Interviewer: How does a small helical binder cover a surface that mixes greasy and aromatic side chains with charged ones? That is the problem posed by LivF, the ATP-binding protein of a bacterial branched-chain amino acid transporter.

The target is: MTELLDVRDLHAGYDRREVLRGVDVSVGPAEVVVMIGPNGAGKSTLLRTVFGFLRPTRGQVVLAGEPIGGLEPPEVLRRGVCYVMQGYSVLPNLSVYDNLLLGAYVRRDRRVREDVERVLDRFPVLRERRRHPARVLSGGERRMLELARVLLLSPKLVLLDEPTLGLAPSVVDQVYGMVRELRAQGIAFFVVEQNARTALRNADRAYVLEQGRVRFEGRGEEILHHPEVQRAYLGAAASPPAAPGAPPPPPPPG

The 64-residue starting binder is: SEAEVLRKELTFPLSTILLAIKDLYKDGVLSDKTFKKFMKEYGNVAKSYIKELKEAEEEEAKRQ

Predicted structure:
């Protein structure tokens, strides 16, 4: 097997409600894979299932050749998967440095403070602000802090749930610049995004998820420029208006 | 249930922070003073978070 993450025929849901209905996705080593799709398609449920917040009802989740489906989140984390979630991932009144220190401790094979210094060398803005409370960071700088904590964990795979939500376009570009830099260091990414155009431009491969099923798969650029995807899934960020009366795209095959 | 899954997901980052604070203190990396400071800030964030969860659950209950 050459894939880092291999998800096959994955079914999952809540109580009696099936959300994932036979999902096949994969992520290669050092590969950036993006998943787009409408709200309710199952994107967050897929991330939850991979990370162990939700158990599969059918199918397999394999990481680096080892089954991980149904493992609890602490074990999935120990296997080299990092899930960057919205919410309380840092303590806002502690310094940037202290938050990095807290993030680095999961790894016990190195000196924690030395690892923090090495990461600060890679993030000049965080070094500059290292003694400031995390709460004074801008949204983009806060996102940089979260990605710096990812580097400290040296993960094989990073799961990102809408990492650019609410950020200005220039900050979105900075976030994906960091994703590319971390990919160059061998880290793989699986990214769920509503801000589809920028995400697709930065993806090696992409999936479109709808109603718990993969509708399209391809290279990021292929999906970005796919006529059906442009009309059905990218309309909120569309180029200049089309001529009046253009017909809607055909429905996807059933 | 979906509510149970969401609660686990939303509390997981805080649980990892708590373990890190305790482990750093146990290993002598944090002084007593620094440990108390970290635990105080953790407690403030956890209280605020629990309040947000209760408010979100109450709003969802009103919609049902």
């Amino acid at each position: 097997m050459t894939e880092l993450l291999d998800v096959r025929d994955l079914h999952a849901g809540y109580d009696r409600r099936e959300v994932l209905r036979g999902v096949d996705v994969s992520v290669g080593p050092a590969e950036v894979v993006v998943m787009i799709g409408p709200n309710g398609a199952g994107k967050s449920t897929l991330l939850r299932t991979v990370f162990g917040f939700l158990r599969p009802t059918r199918g397999q989740v394999v990481l680096a050749g080892e089954p991980i489906g149904g493992l609890e989140p602490p074990e999935v984390l120990r296997r080299g998967v990092c899930y960057v979630m919205q919410g309380y991932s840092v303590l806002p009144n502690l310094s940037v440095y202290d938050n990095l220190l807290l993030g680095a401790y999961v790894r016990r094979d190195r000196r924690v403070r030395e690892d923090v210094e090495r990461v600060l060398d890679r993030f000049p803005v965080l070094r500059e602000r290292r003694r400031h409370p995390a709460r004074v960071l801008s949204g983009g700088e806060r996102r940089m802090l979260e990605l710096a904590r990812v580097l400290l964990l040296s993960p094989k795979l990073v799961l990102l749930d809408e990492p650019t939500l609410g950020l200005a376009p220039s900050v979105v570009d900075q976030v994906y610049g960091m994703v590319r830099e971390l990919r160059a260091q061998g880290i793989a990414f699986f990214v769920v995004e509503q801000n589809a155009r920028t995400a697709l431009r930065n993806a090696d491969r992409a999936y479109v998820l709808e109603q718990g099923r993969v509708r399209f798969e391809g290279r990021g650029e292929e999906i970005l420029h796919h006529p059906e995807v442009q009309r059905a899934y990218l309309g909120a960020a569309a180029s200049p208006p089309a001529a009046p009366g253009a017909p809607p795209p055909p429905p996807p095959p059933g | 249930s979906e509510a149970e899954v969401l609660r686990k997901e939303l509390t997981f980052p805080l649980s990892t922070i708590l373990l890190a604070i305790k482990d750093l203190y146990k290993d002598g990396v944090l002084s007593d003073k620094t440990f108390k400071k970290f635990m105080k800030e953790y407690g403030n964030v956890a209280k605020s978070y629990i309040k947000e969860l209760k408010e979100a659950e109450e709003e969802e209950a009103k919609r049902q």

Designer: Every structure and outcome here is computed, not measured. Each step is compared with the baseline, the best design so far.

Interviewer: The binder's Asp23, in helix 1, rests against the target's Tyr105. What's the likely effect of D23G?

Designer: Likely a gain in binding, so it becomes the baseline. Glycine only grazes Tyr105, which suggests the benefit comes from shedding the carboxylate.

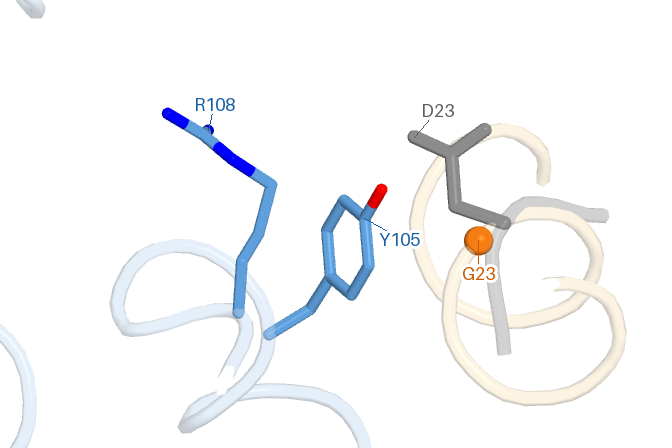
D23G beside the target's Tyr105 and Arg108, with the old side chain gray, the new one orange and target residues blue. These views use one predicted model apiece and draw its polar contacts as dashes; the description keeps to bonds found in a majority of the models.

Interviewer: Our Glu2 and Glu9 form salt bridges with the target's Arg17 and Arg48, while Leu14 has no steady partner. How would E2Q/E9Q/L14F affect complex formation?

Designer: It is predicted to be disfavoured. Both bridges become hydrogen bonds, and Phe14 just brushes the target's Tyr88. Weaker charge pairing may contribute, but no swap is isolated.

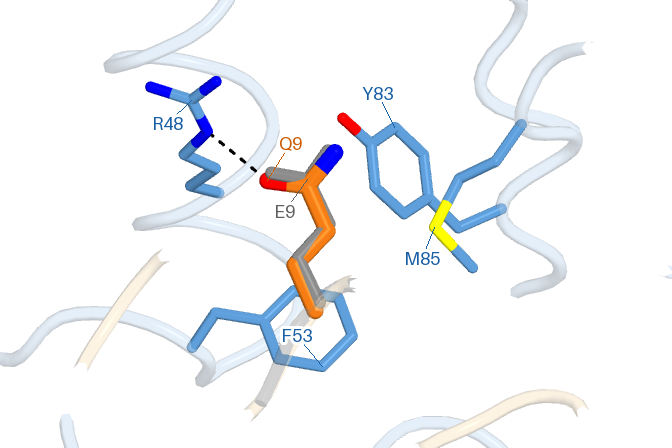
E9Q with the target's Arg48, Phe53, Tyr83 and Met85.

Interviewer: Our Val5 touches the target's Tyr14 and Phe53, Pro13 its Met85, and Val45 its Leu91 and Pro92. Where does V5I/P13H/V45T stand?

Designer: Level with the baseline in the predictions, so it isn't kept. Ile5 trades Phe53 for the target's Arg48 and Leu54, His13 hydrogen-bonds to its Tyr88 backbone, and Thr45 loses Pro92. Gains and losses may cancel.

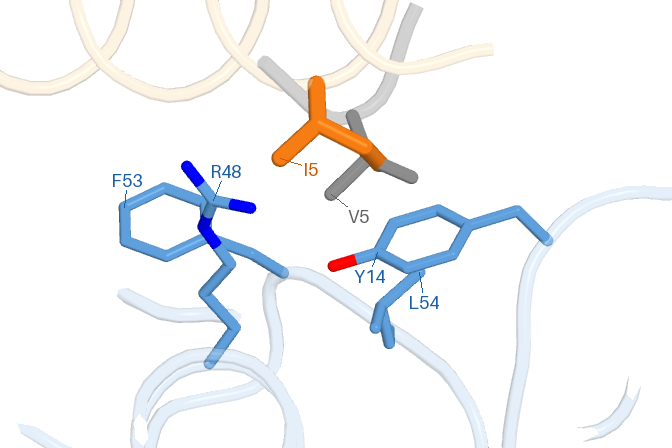
V5I with the target's Tyr14, Arg48, Phe53 and Leu54.

Interviewer: Our Glu9 pairs with the target's Arg48. In helix 2, Glu41 hydrogen-bonds to its Asn93 and Tyr49 lies on its Tyr88. Would E9M/E41D/Y49H hurt how the binder sticks?

Designer: Yes, it's predicted to hurt. Met9 exchanges polar bonds for packing that includes the target's Met85, while Asp41 and His49 keep their partners. The contacts don't single out a cause.

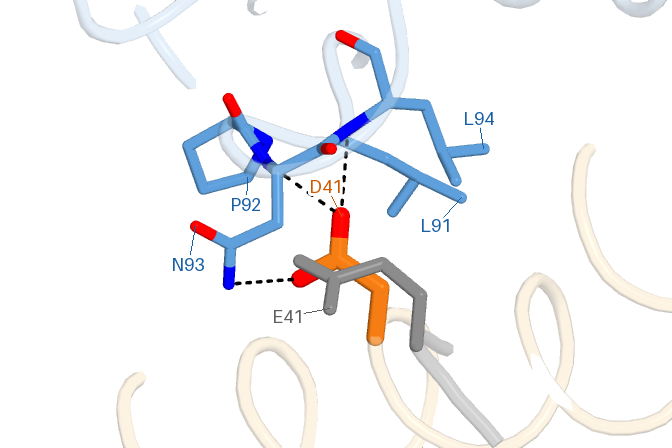
E41D with the target's Leu91, Pro92, Asn93 and Leu94.

Interviewer: Take our Glu9 and Tyr49 again, plus Asn44, which has no steady contact. Would E9M/N44R/Y49R disrupt binding?

Designer: No, modelled binding improves, and all three swaps enter the baseline. Met9 lies against the target's Arg48, Phe53 and Met85, and Arg44 skims its Pro92 and Asn93. Arg49 keeps touching Tyr88 and hydrogen-bonds to its backbone, a role suited to a long donor. Since E9M appears in both steps, the accompanying swaps probably make the difference.

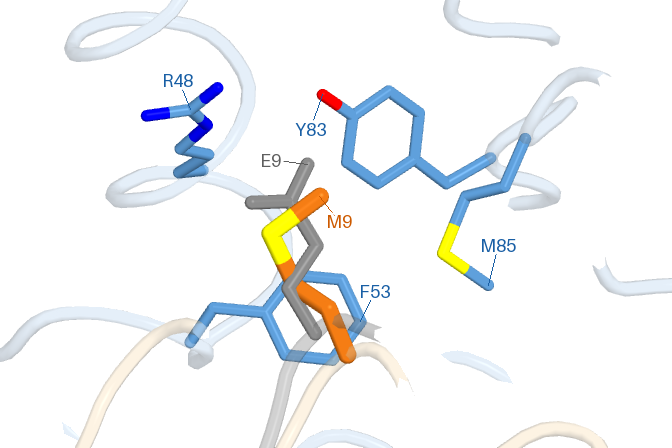
E9M with the target's Arg48, Phe53, Tyr83 and Met85.

Interviewer: Our Glu2 touches the target's Tyr14 and pairs with its Arg17. What should E2P do?

Designer: Likely no real change, so the baseline stays. Pro2 keeps Tyr14 but loses the salt bridge, which therefore seems dispensable.

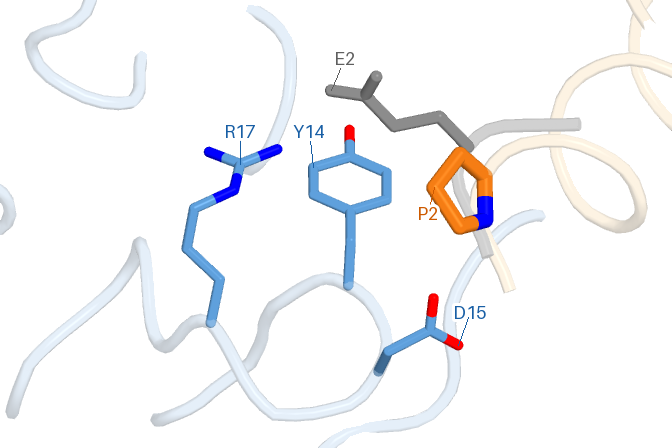
E2P with the target's Tyr14, Asp15 and Arg17.

Interviewer: Our Gly23 hardly reaches the target's Tyr105. Predict the outcome of G23K.

Designer: Complex formation is predicted to be about the same, and Gly23 stays. Lysine leans on Tyr105 and hydrogen-bonds to the target's Arg107 backbone. There is evidently room for a side chain, so aspartate's drawback was plausibly its negative charge.

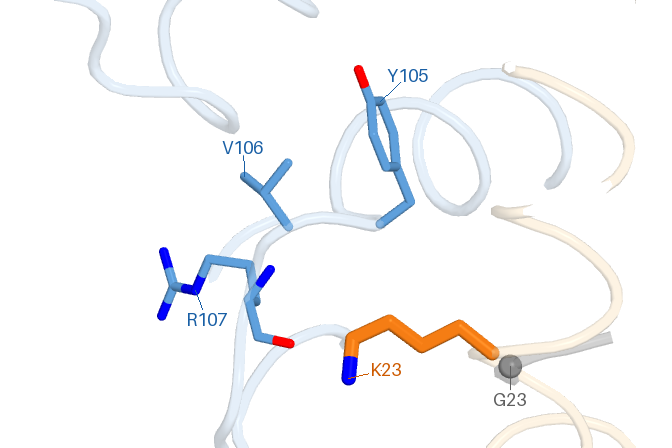
G23K with the target's Tyr105, Val106 and Arg107.

Interviewer: Our Val5 now sits on the target's Tyr14 and Leu54, and Pro13 on its Met85 and Tyr88. Where does V5F/P13T stand?

Designer: Ahead in predicted binding, and both swaps are kept. Phe5 meets the target's Arg48 and Phe53, Thr13 retains Met85, and our Glu2 switches its salt bridge to Arg48. An aromatic ring suits arginine and phenylalanine neighbours, while threonine restores a backbone NH within the helix. Either could help.

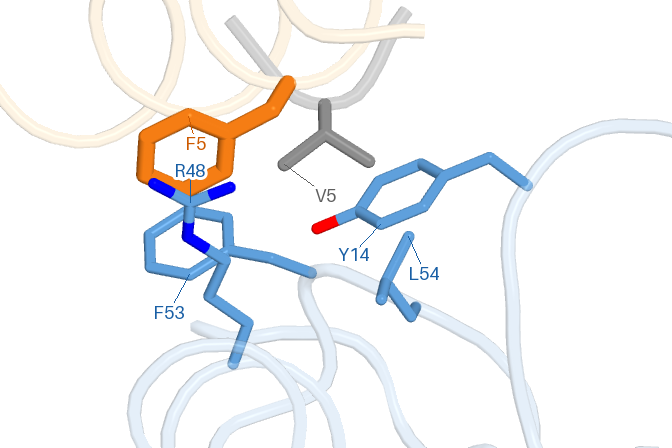
V5F with the target's Tyr14, Arg48, Phe53 and Leu54.

Interviewer: Our Thr13 contacts the target's Met85. Would T13P alone hurt?

Designer: Yes, it's predicted to hurt badly. Proline adds contact with the target's Tyr88, but our Met9 loses that residue and Glu2 loses Arg48. Proline may bend helix 1, shifting the residues before it. So Thr13 matters, at least alongside Phe5.

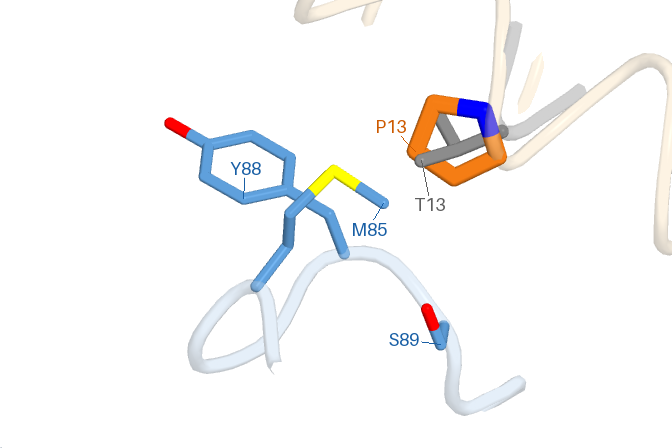
T13P with the target's Met85, Tyr88 and Ser89.

Interviewer: Our Glu2 pairs with the target's Arg48, Glu41 bonds to its Asn93, and Arg49 touches its Tyr88 and bonds to the Gly87 backbone. Would E2P/E41D/R49N disrupt binding?

Designer: Yes, predicted binding weakens. Pro2 has no steady partner, Asp41 keeps its contacts, and Asn49 loses the hydrogen bond and scarcely reaches Tyr88. Shorter side chains may fit less well, though neither shortening is tested alone.

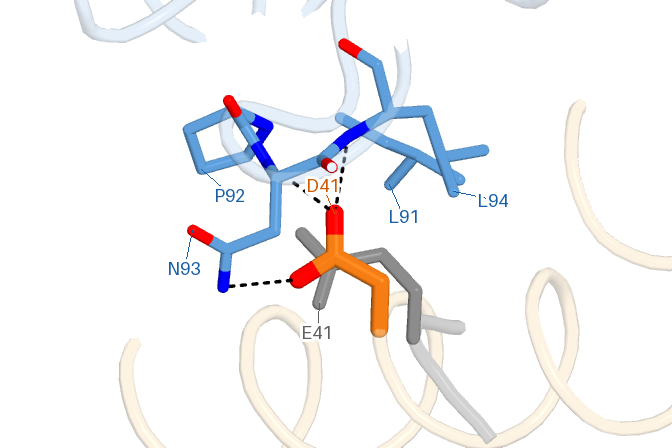
E41D with the target's Leu91, Pro92, Asn93 and Leu94.

Interviewer: Our Met9 lies on the target's Phe53 and Tyr88, and Glu2 still pairs with its Arg48. What's the likely effect of E2D/M9L?

Designer: Likely little change, and the baseline holds. Asp2 loses the bridge, while Leu9 keeps both partners and adds the target's Met85. Either greasy side chain seems to serve.

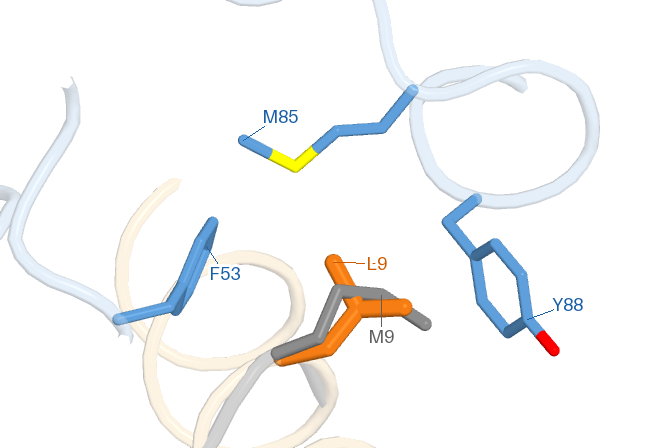
M9L with the target's Phe53, Met85 and Tyr88.

Interviewer: Our Leu24 nestles among the target's Leu101, Leu102, Tyr105 and Val112. Leu6 grazes its Tyr88, and Arg44 its Pro92 and Asn93. What do you predict for L6Y/L24M/R44K?

Designer: Complex formation is predicted to be disfavoured. Met24 loses Val112, Tyr6 finds no steady partner, and Lys44 only skims Asn93. Branched leucine may fill that hollow better, though the other swaps could share the blame.

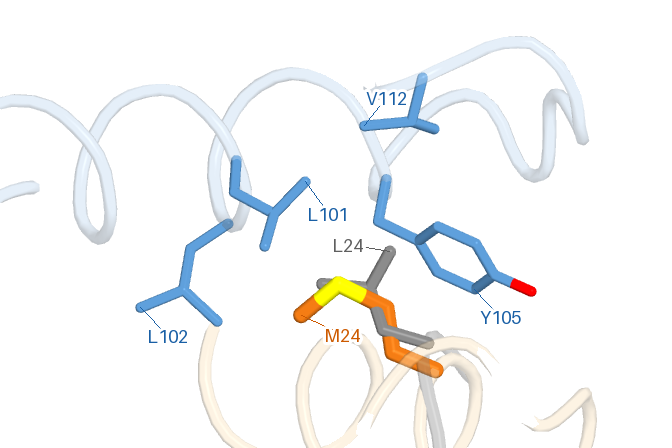
L24M with the target's Leu101, Leu102, Tyr105 and Val112.

Interviewer: Our Phe12 sits among the target's Phe51, Phe53, Pro73, Pro74, Leu77 and Met85. Leu30, in the loop, grazes its Leu101, and Phe38 covers its Leu94, Asp98 and Leu102. Where does F12L/L30S/F38M stand?

Designer: Far behind in predicted binding. Leu12 loses Pro73, Leu77 and Met85, Ser30 brushes the target's Arg113, and Met38 keeps its partners. An underfilled pocket at position 12 is the likeliest explanation, but it isn't isolated.

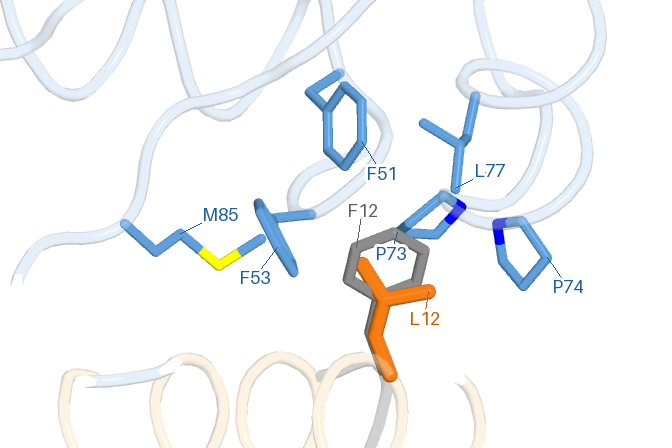
F12L with the target's Phe51, Phe53, Pro73, Pro74, Leu77 and Met85.

Interviewer: Our Ser1 skims the target's Tyr14 and Asp15, Phe5 rests on its Arg48 and Phe53, and Thr13 on its Met85. Would S1I/F5K/T13L hurt?

Designer: Yes, the predicted loss is large. Ile1 settles on Tyr14 and Leu13 adds the target's Tyr88, but Lys5 leaves Phe53 and puts positive charge beside Arg48, whose bridge to our Glu2 disappears. Repulsion is a plausible contributor.

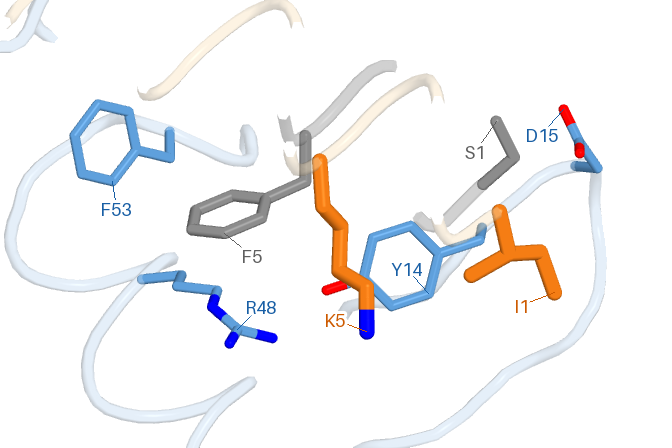
F5K and S1I with the target's Tyr14, Asp15, Arg48 and Phe53.

Interviewer: Our Thr13 touches the target's Met85, and Thr34 has no steady partner. Would T13P/T34R disrupt binding?

Designer: Yes, modelled binding suffers. Pro13 again adds the target's Tyr88 while our Glu2 loses Arg48. Arg34 takes over the salt bridge to the target's Asp98 from our Lys37, but sits near its Arg113. Proline probably remains the liability.

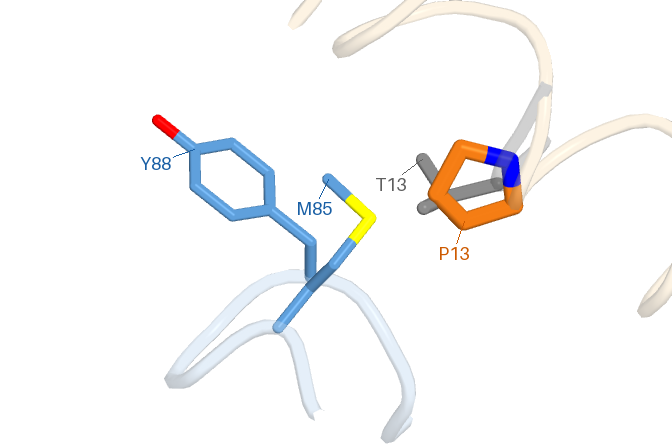
T13P with the target's Met85 and Tyr88.

Interviewer: Which design comes out best overall?

Designer: The one carrying V5F/E9M/P13T/D23G/N44R/Y49R, predicted to bind far better than the start, with a confidently modelled interface.

Its sequence is: SEAEFLRKMLTFTLSTILLAIKGLYKDGVLSDKTFKKFMKEYGRVAKSRIKELKEAEEEEAKRQ

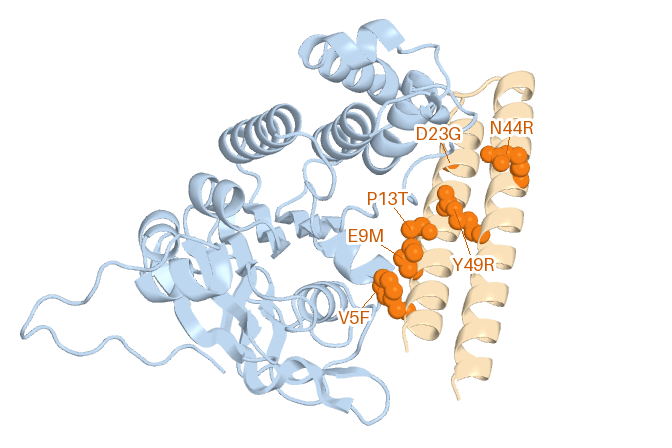
The final complex, with the target pale blue, the binder pale orange and side chains that differ from the start as orange spheres.

Interviewer: So what does this target want from a binder?

Designer: On helix 1, the predictions favor aromatic Phe5 and Phe12 around the target's Phe53, methionine or leucine at 9, threonine at 13, and Leu24 against its Leu102 and Tyr105. On helix 2, they favor designs with Phe38 over its Leu94 and Leu102, Glu41 bonding to its Asn93, and Arg49 reaching the backbone near its Tyr88. Position 2 is tolerant.

They disfavor proline at 13 and aspartate at 23. Less certainly, because those swaps come in groups, they argue against positive charge at 5, a smaller side chain at 12 and shorter ones at 41 or 49.